The target is 6,7-dimethyl-8-ribityllumazine synthase, an enzyme of riboflavin biosynthesis, from an unclassified Candidatus Xiphinematobacter. The binding site spans a strand, nearby loops and flanking helices, with both nonpolar and charged side chains. All structures and effects on binding described here are computed, not measured.

Target sequence: MYTEGGLQKKMQKKIRIGVVAGQYNVELSRALVDSACRELNRSDLGIEVRCFSVPGAFEVPLIVKKLAQKRYYGAIIALGVIIRGETAHGDLIGTVVTEALMQIALEFSIPIIHEVLLVDNEEQARRRVCGGQYNRGSEAAQVAVEMVRIAANL

Starting binder sequence: MFENIDFDALKDPMTLIAMMALISAVIRQARDRYEDGKEAGKQQEKNAKRTYKRAKEALERLKAQQ

Co-folded model of the target and the binder:
Amino acid sequence: MYTEGGLQKKMQKKIRIGVVAGQYNVELSRALVDSACRELNRSDLGIEVRCFSVPGAFEVPLIVKKLAQKRYYGAIIALGVIIRGETAHGDLIGTVVTEALMQIALEFSIPIIHEVLLVDNEEQARRRVCGGQYNRGSEAAQVAVEMVRIAANL
Amino acid sequence: MFENIDFDALKDPMTLIAMMALISAVIRQARDRYEDGKEAGKQQEKNAKRTYKRAKEALERLKAQQ
């Protein structure tokens, strides 16, 4: 808390958001992360962004849990792209990731924004990752900002 | 997925916010899978519809607890 000079601006603890991204397709994964980080940096909350890359979807929940355990982040964004035609058992991986993220959110009471995408082919992924203002990276960041804003007013 | 969650026991506001965020993502992804499934086959479409319905019901129960 800081107040000085009659101008009262409530100095808030800096809000940290973790971004954990699986790298099934490096180009698409990087685009997804770049869009999320760009949107987080537009926020008027002064968000500190910490990015973590993991080899695949199986590692995403593990690292999200480690971040949640630190109690250092106001929200965690989970990103990735699973292309069914390129990944054996893509549906199973998607289900397992979603279930694990849900259990972490319940256990640690932290917003987890889940955008580990399951698509059938690269074209579907590109439509959701490389688009303009409605791409899933930017949308994930918007949801994360909304959640930390709501949490600040509890 | 949501069958094992005791929604009536979720009273902590932060936990409710966290679950609402995750359920909303599940709804969005189920909608994506449904639209994609129109091209890929009926089984994917059926699975997506079931996921969407269950997630919507879970979200409504959480909203009722706020």
């Amino acid at each position: 808390m800081y107040t000085e000079g009659g101008l009262q601006k409530k100095m808030q603890k800096k809000i940290r958001i973790g971004v954990v991204a699986g790298q099934y397709n490096v180009e698409l994964s990087r685009a997804l992360v770049d869009s999320a980080c760009r949107e987080l940096n537009r926020s008027d909350l002064g968000i500190e962004v910490r990015c973590f890359s993991v080899p695949g979807a199986f590692e995403v929940p593990l690292i999200v849990k480690k971040l949640a355990q630190k109690r250092y982040y106001g929200a965690i964004i989970a990103l990735g792209v699973i292309i069914r035609g390129e990944t054996a058992h893509g549906d199973l991986i998607g289900t397992v990731v979603t279930e694990a993220l849900m259990q972490i959110a319940l256990e640690f009471s932290i917003p987890i924004i889940h955008e580990v995408l399951l698509v059938d082919n690269e074209e579907q992924a590109r439509r959701r990752v490389c688009g303009g203002q409605y791409n899933r990276g930017s949308e994930a960041a918007q949801v994360a900002v909304e959640m930390v804003r709501i949490a600040a007013n509890l | 997925m949501f069958e094992n969650i005791d929604f009536d026991a979720l009273k902590d506001p932060m936990t409710l916010i966290a679950m609402m965020a995750l359920i909303s993502a599940v709804i969005r992804q189920a909608r994506d899978r449904y639209e994609d499934g129109k091209e890929a086959g009926k089984q994917q479409e059926k699975n997506a519809k079931r996921t969407y319905k269950r997630a919507k019901e879970a979200l409504e129960r959480l909203k009722a607890q706020q």

The binder is a 66-residue minibinder whose first helix lies across the site. Residues numbered up to 66 below belong to the binder, and all higher numbers belong to the target. Each mutant is compared with the parent sequence, the best design at that point.

The first mutant combines I to E at position 5 with A to L at position 21, and ranks far lower. In the parent sequence, I5 lies against target M102 and L106, and A21 against M147. The mutant yields no reliable pose, so either the added charge or the added bulk could be responsible.

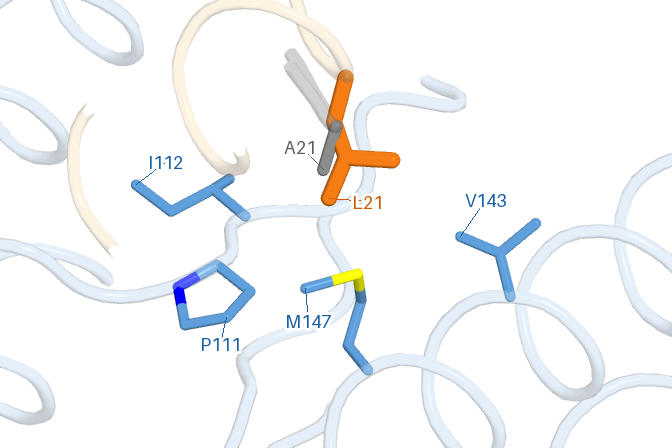
A to L at position 21 near target P111, V143 and M147, with the old side chain in gray, the new one in orange and target residues in blue. The close-ups each come from a single predicted structure, whose polar contacts are dashed; some don't hold up in repeat predictions, and the text doesn't count them.

With D to W at position 32 and A to K at position 40, predicted affinity is lower. W32 still rests on target R128 and R136 but cannot form the salt bridges that D32 makes with them, a likely cost. Position 40 only grazes the target with either side chain.

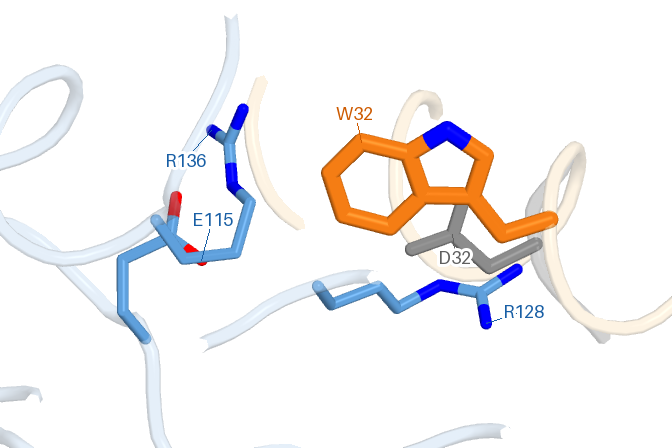
D to W at position 32, with target E115, R128 and R136.

L to V at position 22, together with E to P at position 39, makes the modelled interaction much stronger. V22 keeps target M102 but gives up L101 and H114, while P39 loses a marginal contact with Q124. The binder shifts, bringing A18 against S109, M20 against M147 and A21 against P111. This repositioning may explain the gain, though neither mutation can be credited alone. The mutant becomes the parent sequence.

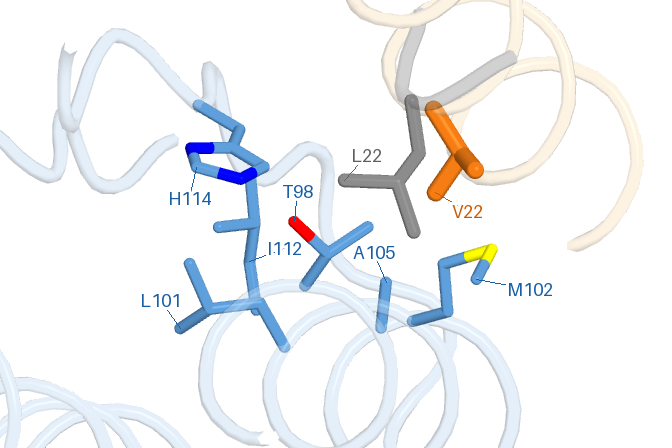
L to V at position 22, with target L101, M102 and H114.

A mutant carrying D to G at position 12 and R to L at position 31 ranks much lower. D12, in the loop before the first helix, only brushes target S109, whereas R31 forms a salt bridge with E139 and sits near the like-charged R136. Neither replacement holds a contact, and the pose moves, undoing the M20–M147 and A21–P111 packing. The lost charge pair or a more flexible loop could contribute.

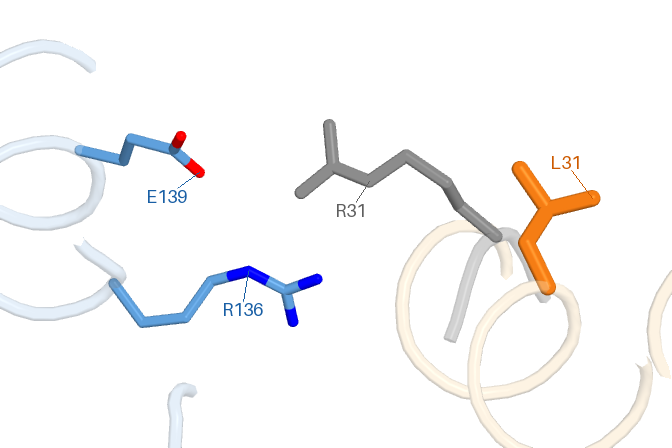
R to L at position 31, with target R136 and E139.

Predicted affinity falls with A to E at position 18 and E to D at position 35. A18 fits against target A105, S109 and I110. E18 gains a hydrogen bond to the I110 backbone but loses A105, and the nearby T15–S109 hydrogen bond disappears. D35 keeps the negative charge yet is apparently too short to preserve the salt bridges to R128 and R136.

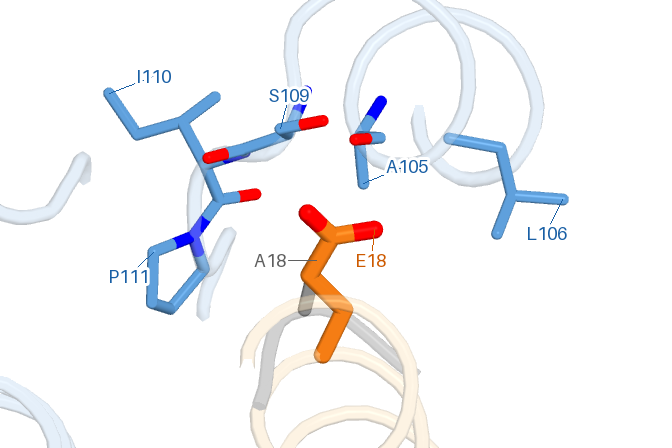
A to E at position 18, with target A105, S109 and I110.

Pairing I to A at position 17 with A to G at position 18 greatly weakens the modelled interaction. I17 fills a nonpolar patch formed by target P111, M147, I150, A151 and L154, which A17 scarcely reaches. G18 likewise makes only glancing contacts. Less nonpolar surface is probably buried, and glycine may also destabilize the helix.

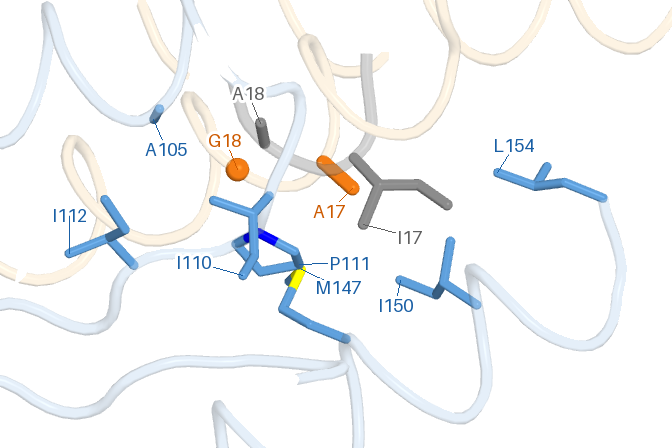
I to A at position 17 and A to G at position 18, with target A105, I110, P111, M147 and I150.

A to Y at position 21 and R to Y at position 28 give a far lower predicted affinity. Y21 trades target P111 for V143 and a hydrogen bond to E146, and the binder moves, pulling A18 off S109 and I110. Y28 loses the arginine's salt bridge to E115 and its hydrogen bond to the H114 backbone. Crowding and lost polar contacts are both plausible causes.

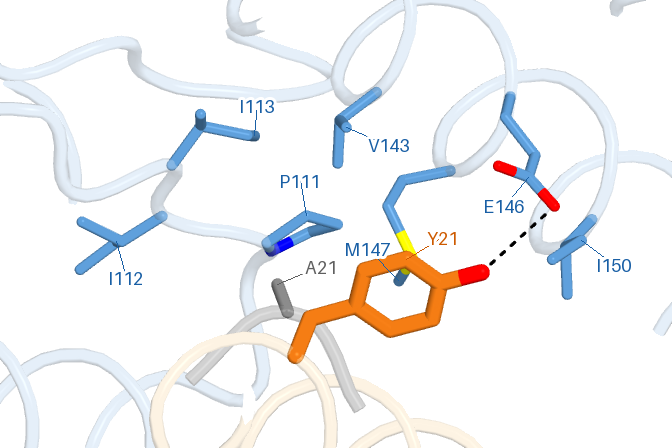
A to Y at position 21, with target P111, V143, E146 and M147.

The mutant with I to F at position 17 and Q to F at position 29 also ranks far lower. No dependable pose is obtained. The rigid ring may not fit the patch that I17 occupies, and F29 cannot reproduce the hydrogen bond from Q29 to target H114.

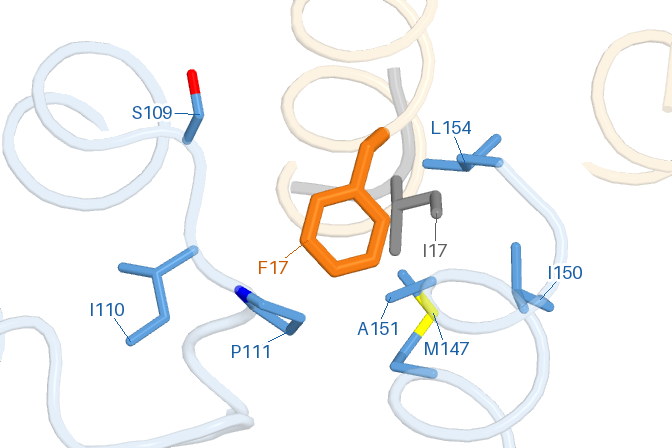
I to F at position 17, with target P111, M147, I150 and L154.

With I to T at position 5 and V to L at position 22, predicted affinity is higher. Position 5 has no stable target contact before or after. The restored leucine reaches target A105 and L106 as well as M102, suggesting that it fills this nonpolar surface better in the current pose. Binder M1 and F2 gain packing on M102 and L106, respectively, and D36 gains a salt bridge to R127. Both mutations are carried into the new parent sequence.

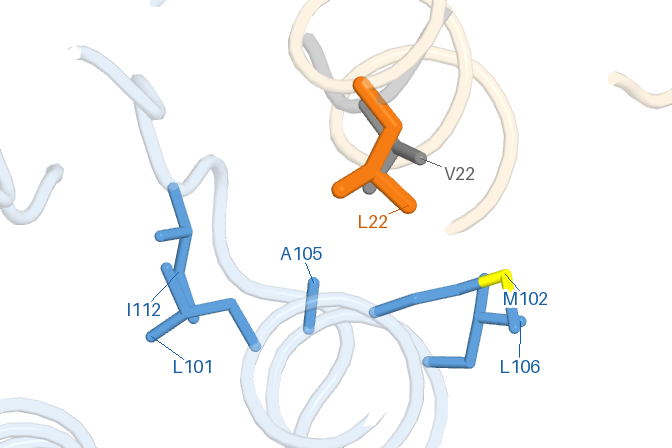
V to L at position 22, with target M102, A105 and L106.

M to F at position 14 plus R to K at position 61 leaves the modelled interaction essentially unchanged. F14 adds target L154 to the existing A151 contact without evident benefit, and position 61 stays clear of the target. The parent sequence is retained.

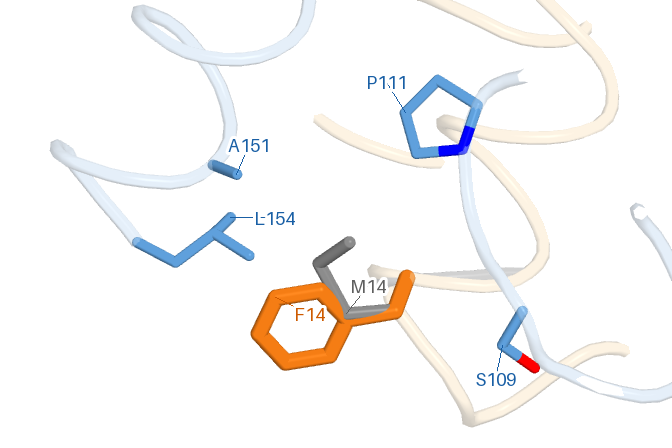
M to F at position 14, with target A151 and L154.

Predicted affinity is again about the same with P to E at position 13 and M to Q at position 14, which are not kept. E13 loses the proline's contact with target L154, and Q14 only skims S109 and A151. Tolerance of polar replacements suggests that packing at this end of the helix contributes little.

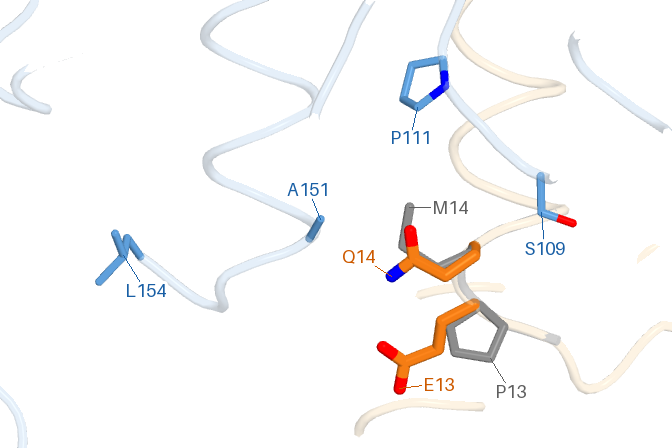
P to E at position 13 and M to Q at position 14, with target S109, A151 and L154.

Combining A to Q at position 18 with L to G at position 59 lowers predicted affinity sharply. Q18 hydrogen-bonds to the backbone of target S109 and I110, but binder I17 and A21 both lose P111, and L22 loses A105. The longer side chain seems to disrupt its neighbors' packing. G59 drops faint contacts with I150 and L154 and may loosen the second helix.

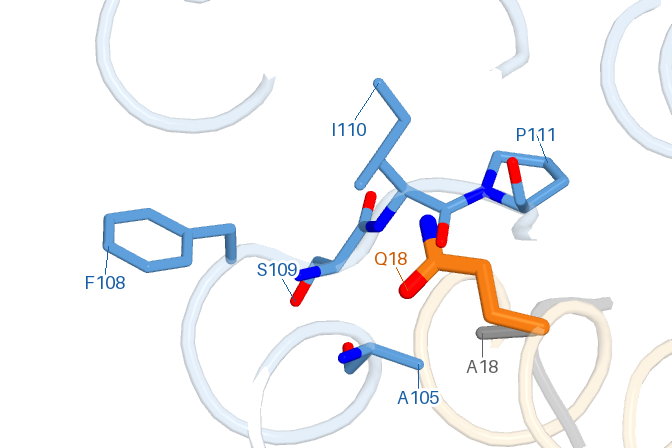
A to Q at position 18, with target A105, S109, I110 and P111.

The modelled interaction is much weaker with A to L at position 21 and L to I at position 59. L21 retains target P111 and M147, and I59 settles against I150 and L154. However, I17 loses P111, M1 loses M102 and F2 loses L106. The mutated residues' own contacts do not explain the drop, but extra bulk at position 21 may prevent close seating.

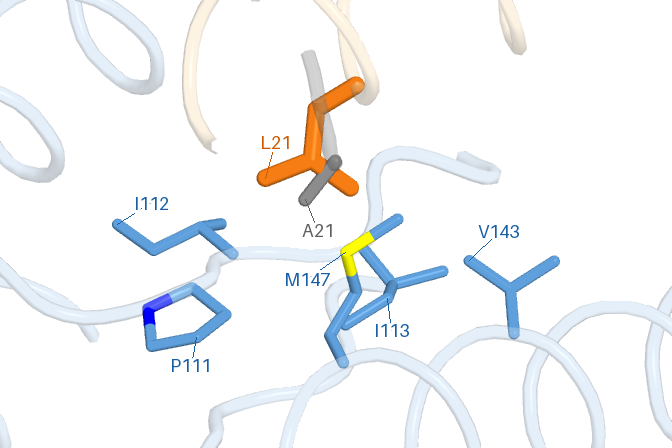
A to L at position 21, with target P111, V143 and M147.

E to P at position 35 and Q to N at position 65 produce a mutant that ranks lower. Position 65 makes no lasting target contact. P35 removes the salt bridges to target R128 and R136, and neighboring D36 loses its own to R127 and R128, perhaps because proline distorts the helix.

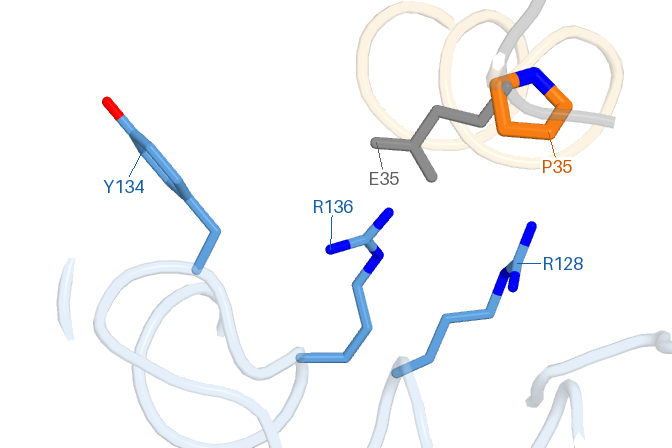
E to P at position 35, with target R128 and R136.

Q to L at position 29 with R to F at position 31 has little effect on predicted affinity, and the parent sequence stands. Q29 by now only grazes target H114, and L29 makes no steady contact. F31 gives up the E139 salt bridge but also removes a positive charge near R136, so the effects may cancel. This suggests that losing that bridge does not alone explain the earlier drop with L31.

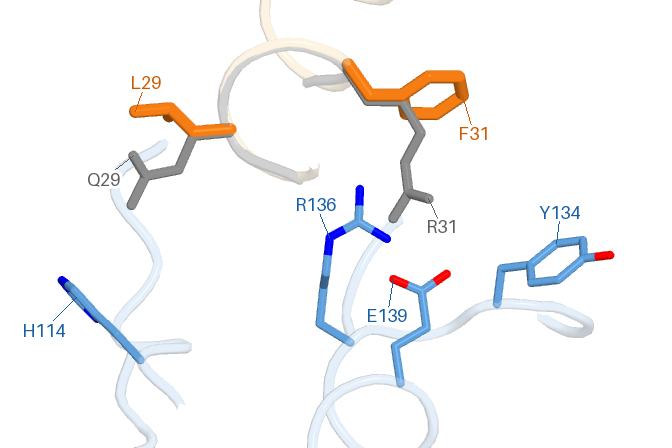
Q to L at position 29 and R to F at position 31, with target H114, R136 and E139.

The modelled interaction weakens with A to T at position 18 and L to Y at position 59. The new side chains hydrogen-bond to the backbone of target I110 and I150, respectively, but the T15–S109 hydrogen bond and I17–P111 packing are lost. Even a modest enlargement at position 18 appears to unsettle its surroundings, although Y59 may share the cost.

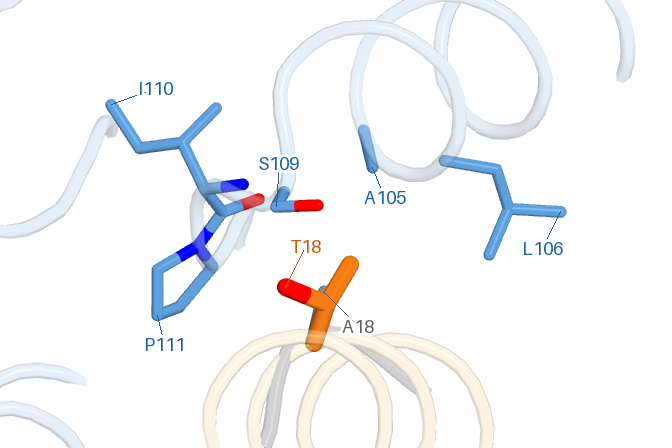
A to T at position 18, with target A105, S109 and I110.

A mutant with D to H at position 12 and A to I at position 21 ranks lower. H12 loses the light contact with target S109, and I21 exchanges P111 for I113 while keeping M147. The pose shifts and I17 also leaves P111, consistent with limited room at position 21.

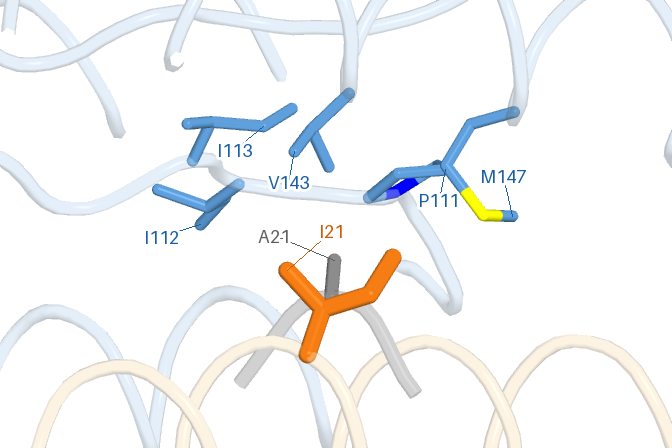
A to I at position 21, with target P111, I113 and M147.

The best design overall carries I to T at position 5 and E to P at position 39, with position 22 back to its original leucine. It ranks far higher than the starting binder and has a confidently predicted interface. Neither changed residue contacts the target steadily, so their effect is presumably indirect, through the binder's shape or placement.

Final binder sequence: MFENTDFDALKDPMTLIAMMALISAVIRQARDRYEDGKPAGKQQEKNAKRTYKRAKEALERLKAQQ

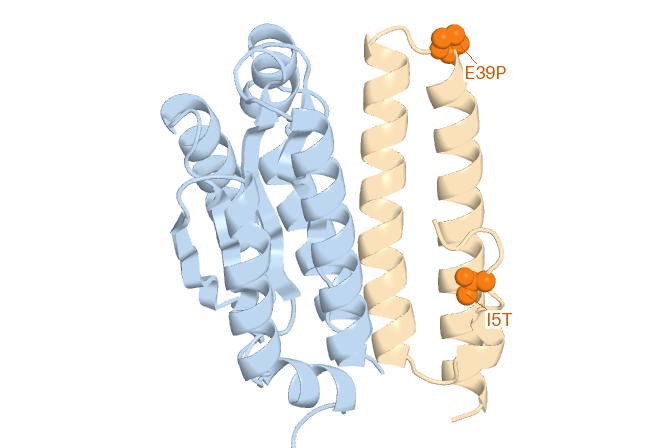
The final complex, with the target in pale blue, the binder in pale orange and side chains that differ from the start as orange spheres.

The predictions favor a helix that sits close against the target's nonpolar surface and pairs with its arginines, although paired mutations leave individual contributions uncertain. On the binder, they favor isoleucine at position 17 for the patch around target P111, M147 and I150, and leucine at position 22 for M102, A105 and L106. Alanine suits positions 18 and 21, where every mutant with a replacement ranks lower, even when it adds hydrogen bonds. Acidic D32, E35 and D36 complement target R127, R128 and R136, and binder R28 pairs with E115. Positions 13, 14, 29 and 31 appear more tolerant. The predictions disfavor extra bulk at 18 or 21, glycine at 18, a much smaller or aromatic residue at 17, and removing or shortening the acidic side chains that reach the target's arginines.